Swapping side chains on a minibinder against a CBS domain protein

The target is a CBS domain-containing protein from Gammaproteobacteria.

Target sequence: MMLAANSRQNGGKTMSTWTDINVGEVMISLDQTPKTTSRTLLKVALEVMDSKRLGIVCITGDDGGLQGIITDGDIRRMLTRVQKPIAALLSDDVINHAMTSPTTVTKDMSLKEAIGIMGQKQVWDLPVVTSDGTIEGLLHLHPAIKALMKDFSND

Starting binder sequence: MKEIIETLLRLMEKFEEEREELYKELKERAKNDPDFDAEAFNKAMLEYQKKDNKRIWKYLDELLKEL

All structures and binding effects described here are computed, not measured.

1. The first candidate makes the swaps I5M, E13L and E20Q. Binder I5 rests against target L148, M149 and F152, E13 touches target H142, and E20 forms a salt bridge with target R53. The combination is predicted to be deleterious. M5 also reaches target I145, but L13 and Q20 hold no steady contact, and binder E16 loses its hydrogen bond to target H142. The lost polar contacts may outweigh the added packing.

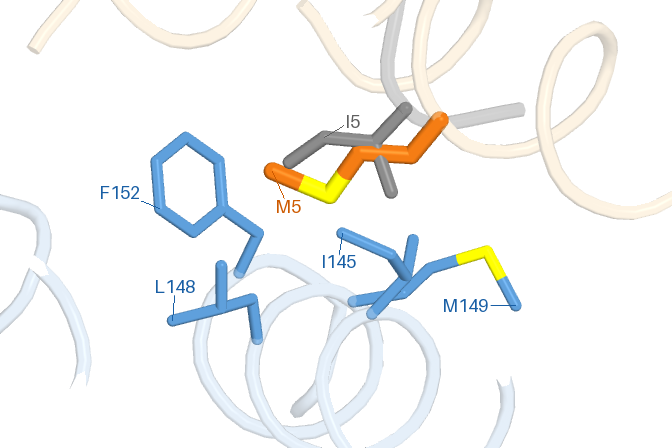
I5M beside target I145, L148, M149 and F152, with the old side chain gray, the new one orange and target residues blue. Each close-up shows one of several predicted models, with close polar atoms joined by dashes; the text follows the consensus of the predictions, so the two can differ.

2. Next come E6Y, E13Q and W57Y. E6 lies against target M149, E13 against target H142, and W57 across target Q122, V123, W124 and L141. These swaps are predicted to diminish binding. Y6 keeps its contact, while Q13 only grazes H142. Y57 hydrogen-bonds to the target backbone but leaves W124 and L141, possibly a poor trade in this setting. The starting sequence remains the working design.

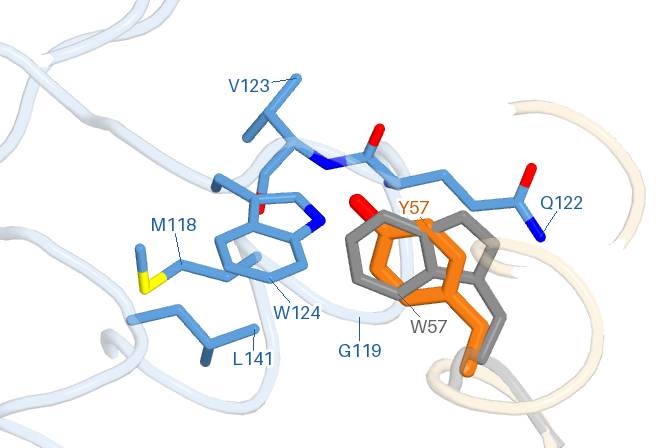
W57Y near target Q122, V123, W124 and L141.

3. Y23R and N53D accompany W57F. Y23 hydrogen-bonds to target D72 and R76, N53 hydrogen-bonds to target W124, and W57 covers the patch around W124. The set is predicted to be beneficial and becomes the working design. R23 touches target L54 and forms a salt bridge with D72, which binder R19 gives up. D53 keeps the hydrogen bond, and F57 keeps target Q122, V123 and W124. A positive charge plausibly suits D72, though no swap is tested alone.

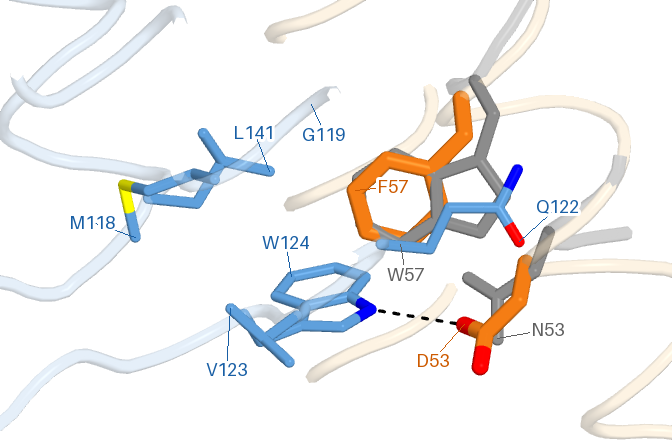
W57F and N53D with target Q122, V123, W124 and L141.

4. This candidate carries L8Y, F57Y and L64F. L8 contacts target I145, F57 the target's Q122 to W124 stretch, and L64 target I115 and G116. Binding is predicted to diminish sharply. The binder cannot be placed reliably, so no contacts explain the result. Rings may be too bulky for the two leucine sites.

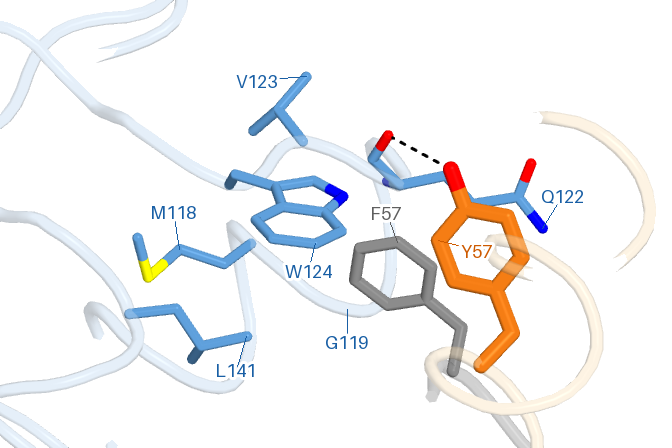
F57Y with target Q122, V123, W124 and L141.

5. The swaps here are I5L, R10E and E39K. I5 sits on target L148, M149 and F152, R10 has no lasting partner, and E39 brushes target L79 and T80. The predicted effect is neutral, and the working design stays. L5 loses F152, K39 settles against T80, and E10 remains free. These small shifts may cancel.

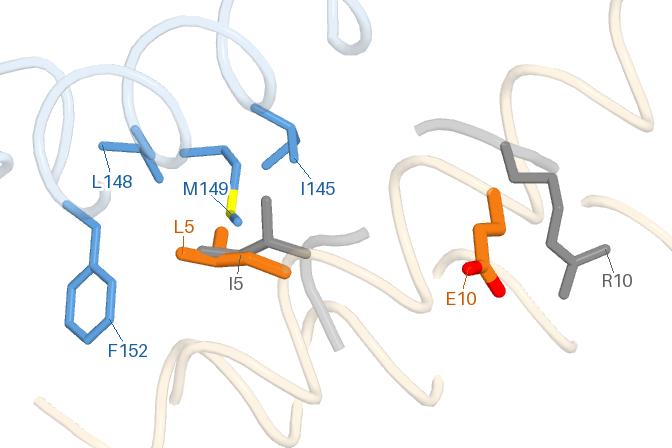
I5L and R10E with target I145, L148, M149 and F152.

6. I5V, F57T and L64Y alter the binder's contacts with the target's L148, W124 and I115 patches, respectively. Together they are predicted to be strongly deleterious. V5 no longer reaches L148, T57 only skims its patch, and Y64 trades I115 for target K112. Reduced hydrophobic coverage is a likely cause.

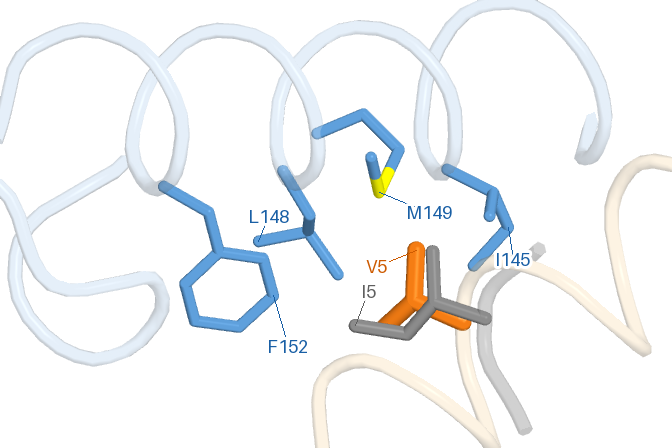
I5V beside target I145, L148, M149 and F152.

7. Now M1V, R19E and L60F are tried. M1 touches target F152, R19 target W124, and L60 target G119. A large drop in binding is predicted. V1 keeps F152, and F60 spreads over target I115, M118, G119, L141 and I145. However, E19 puts a negative charge near target D72. Repulsion there, or crowding by the ring, could outweigh the broader contact.

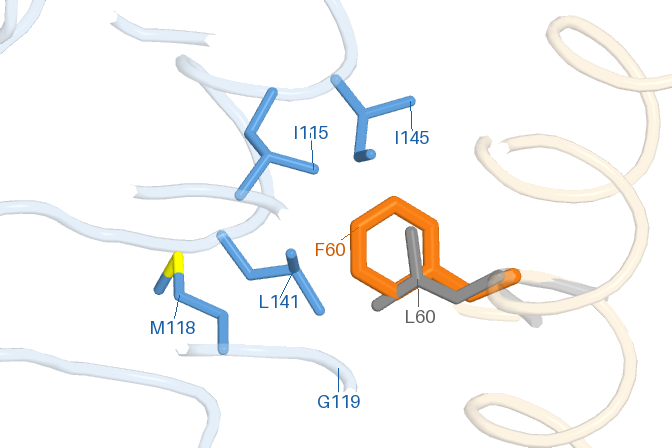
L60F among target I115, M118, G119, L141 and I145.

8. R23F joins I56L and F57T. R23 pairs with target D72 and touches target L54, while I56 and F57 both lean on target W124. The candidate is predicted to be highly deleterious, and its position on the target is uncertain. Phenylalanine cannot form the salt bridge and threonine offers no ring to W124, but either explanation is only an inference.

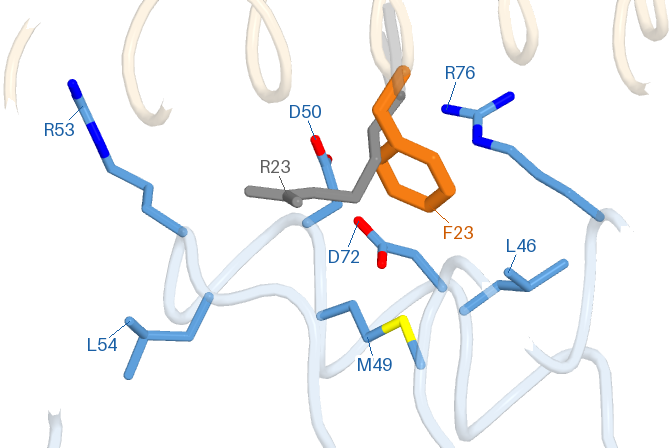
R23F, laid onto the earlier design's pose, near target L54, D72 and R76.

9. The next swaps are K2E, L9F and Q49M. K2 contacts target M149, L9 target I145, K146 and M149, and Q49 lightly meets target D72 and R76. They are predicted to diminish binding. E2 leaves M149, F9 shifts from I145 to target H142, and the methionine at binder position 49 stays marginal. The ring may disturb the helix's fit, since binder I5 also loses target L148.

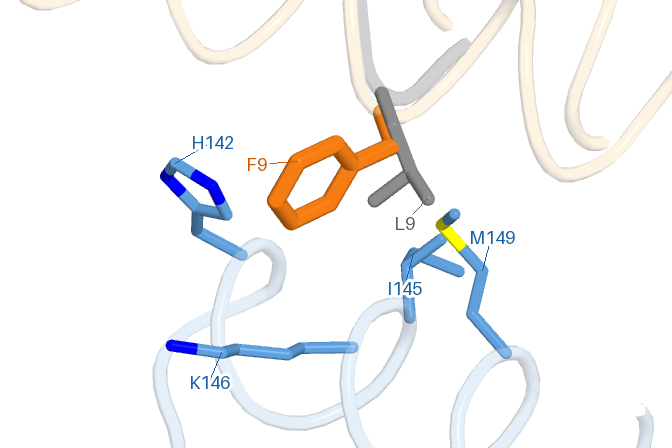
L9F with target H142, I145, K146 and M149.

10. L9A, R19S and L67G all shorten side chains. L9 meets target I145, K146 and M149, R19 target W124, and L67 target W18. The predicted result is strongly deleterious. A9 retains only M149, S19 has no steady partner, and G67 exchanges W18 for a backbone hydrogen bond to target K112. The combined loss of packing probably explains the drop.

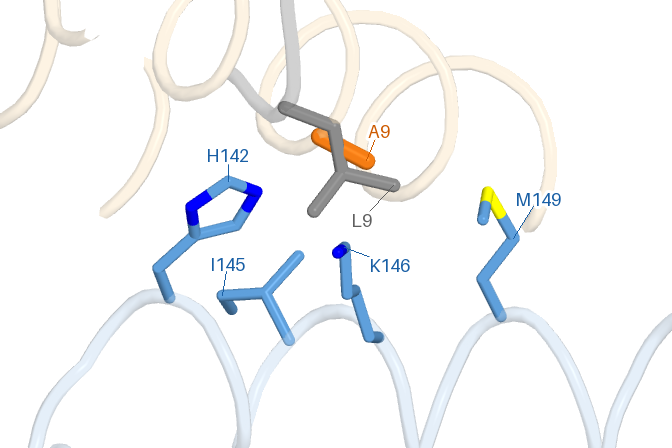
L9A with target H142, I145, K146 and M149.

11. This candidate combines I5F, K27Y and L60Q. I5 lies on the target's L148 patch, K27 forms a salt bridge with target D50, and L60 touches target G119. The swaps are predicted to diminish binding greatly. F5 adds target I145 and Q60 hydrogen-bonds to the backbone of target I115, but Y27 loses the bridge. That loss and a polar amide among hydrophobic residues are both plausible costs.

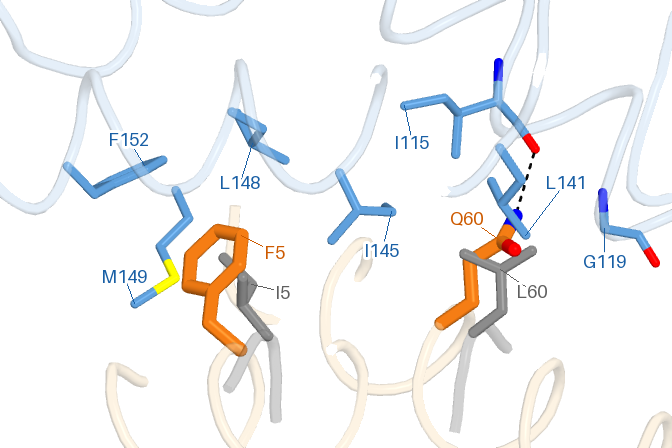
I5F and L60Q with target I115, L141, I145, L148 and F152.

12. K27R, E39K and N42S follow. K27 pairs with target D50, E39 grazes target L79 and T80, and N42 touches L79 and hydrogen-bonds to target R76. This set is predicted to boost binding and is carried forward. R27 keeps the bridge and also presses against D50, K39 meets T80, and S42 stays against R76 and L79 without the hydrogen bond. E39K was part of neutral candidate 5, so the gain may owe more to the other two swaps.

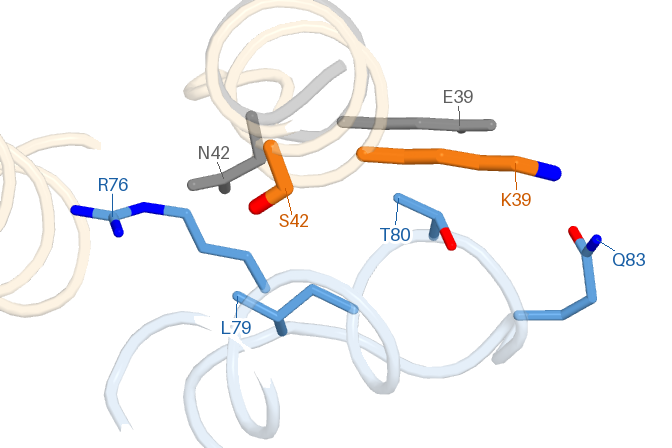
N42S and E39K near target R76, L79, T80 and Q83.

13. S42E, F57W and D61P come next. S42 sits against target R76 and L79, F57 covers target G119 and Q122 to W124, and D61 lightly touches G119. They are predicted to be severely deleterious, and no dependable bound arrangement emerges. Tryptophan occupied position 57 at the start, so the likelier suspect is proline, which tends to break a helix.

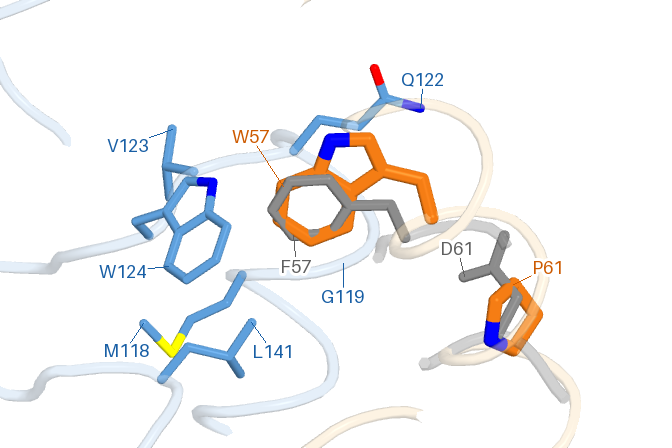
F57W and D61P with target G119, Q122, V123 and W124.

14. Here the binder takes I5L, L9D and E13D. I5 covers the target's L148 patch, L9 touches target I145 and K146, and E13 skims target H142. The candidate is predicted to be neutral and is set aside. L5 keeps its patch and D13 touches H142. D9 hydrogen-bonds to H142 and forms a salt bridge with K146, which may compensate for leaving I145.

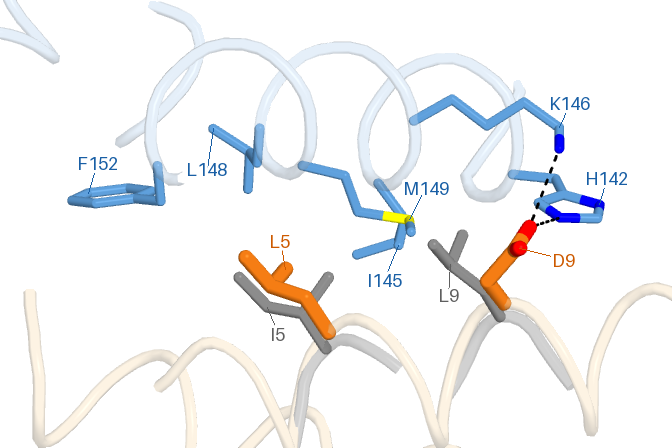
I5L and L9D with target H142, I145, K146, L148, M149 and F152.

15. F15I, L60M and L67V change residues that touch target W124, target I115, and target W18 and K112, respectively. Predicted binding is essentially unchanged, and the working design stands. I15 and V67 keep their partners, while M60 moves to target L141 and I145. These sites seem to tolerate aliphatic substitutes.

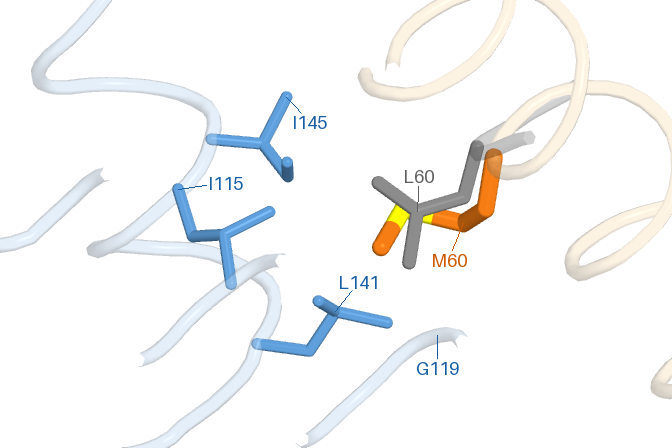
L60M among target I115, G119, L141 and I145.

16. E20A, L22S and M45F are tried together. E20 forms a salt bridge with target R53, L22 has no steady partner, and M45 grazes target R76. The trio is predicted to be beneficial and becomes the working design. A20 gives up the bridge, but S22 hydrogen-bonds to R76 and F45 lies against R76 and target D72. Binder L26 also gains R76. Closer enclosure of this arginine, whose flat charged group suits an aromatic neighbor, is a likely reason.

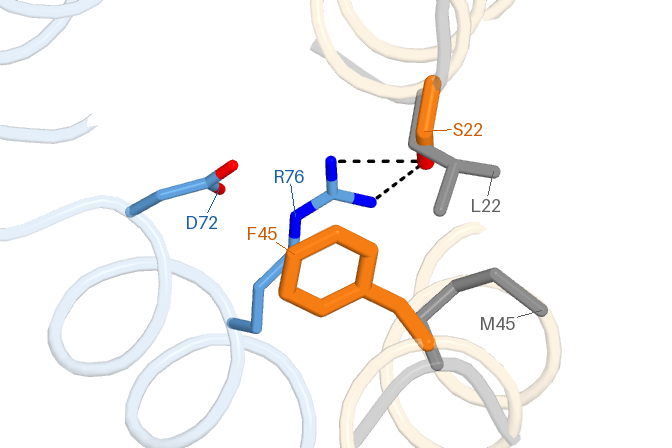
M45F and L22S beside target D72 and R76.

17. The swaps are E21R, K39H and F57Y. E21 brushes target R53, K39 hydrogen-bonds to the backbone of target T80, and F57 covers the target's W124 patch. Their effect is predicted to be neutral, so they are not kept. R21 has no steady contact and H39 preserves the bond. Y57 trades packing for backbone hydrogen bonds to target Q122 and V123, so tyrosine alone need not explain the losses in candidates 2 and 4.

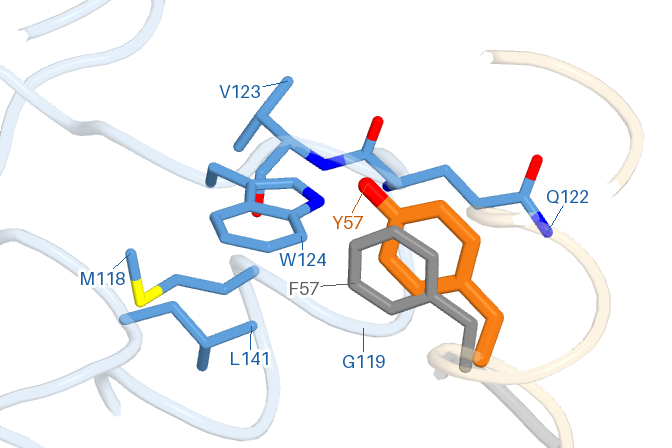
F57Y near target G119, Q122, V123 and W124.

Candidate 16 is the best overall and is predicted to bind far better than the start, with a confidently modelled interface. It carries E20A, L22S, Y23R, K27R, E39K, N42S, M45F, N53D and W57F.

Final sequence: MKEIIETLLRLMEKFEEERAESRKELRERAKNDPDFDAKAFSKAFLEYQKKDDKRIFKYLDELLKEL

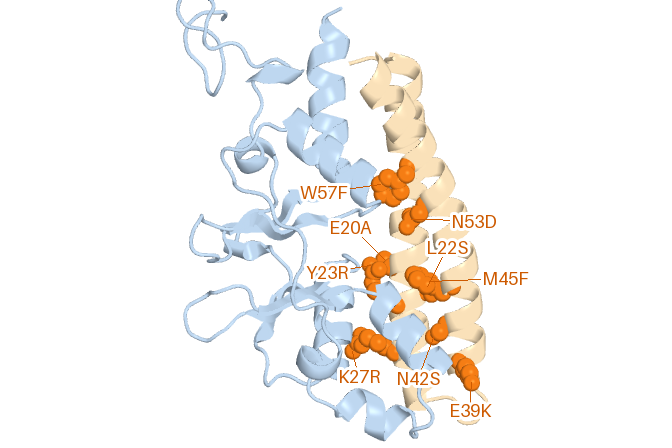
The final complex, with the target pale blue, the binder pale orange and side chains that differ from the start as orange spheres.

The predictions favor a binder that combines hydrophobic coverage with matched charges, although every swap was judged in a group. Along the target helix from L141 to F152, they favor isoleucine or leucine at binder position 5, L8 and M12, and either leucine or a K146-pairing aspartate at 9. Target W124 is served by a ring at binder position 57, nonpolar side chains at 15 and 56, and hydrogen bonding from D53. Aliphatic residues at binder positions 60 and 64 suit the surface around target I115.

On the polar side, the predictions favor binder arginines at 23 and 27 facing target D72 and D50, with S22, S42 and F45 around target R76. They argue against a negative charge at binder position 19, losing the positive charges at 23 or 27, threonine at 57, rings at 5, 8, 9, 60 or 64, and proline within a helix.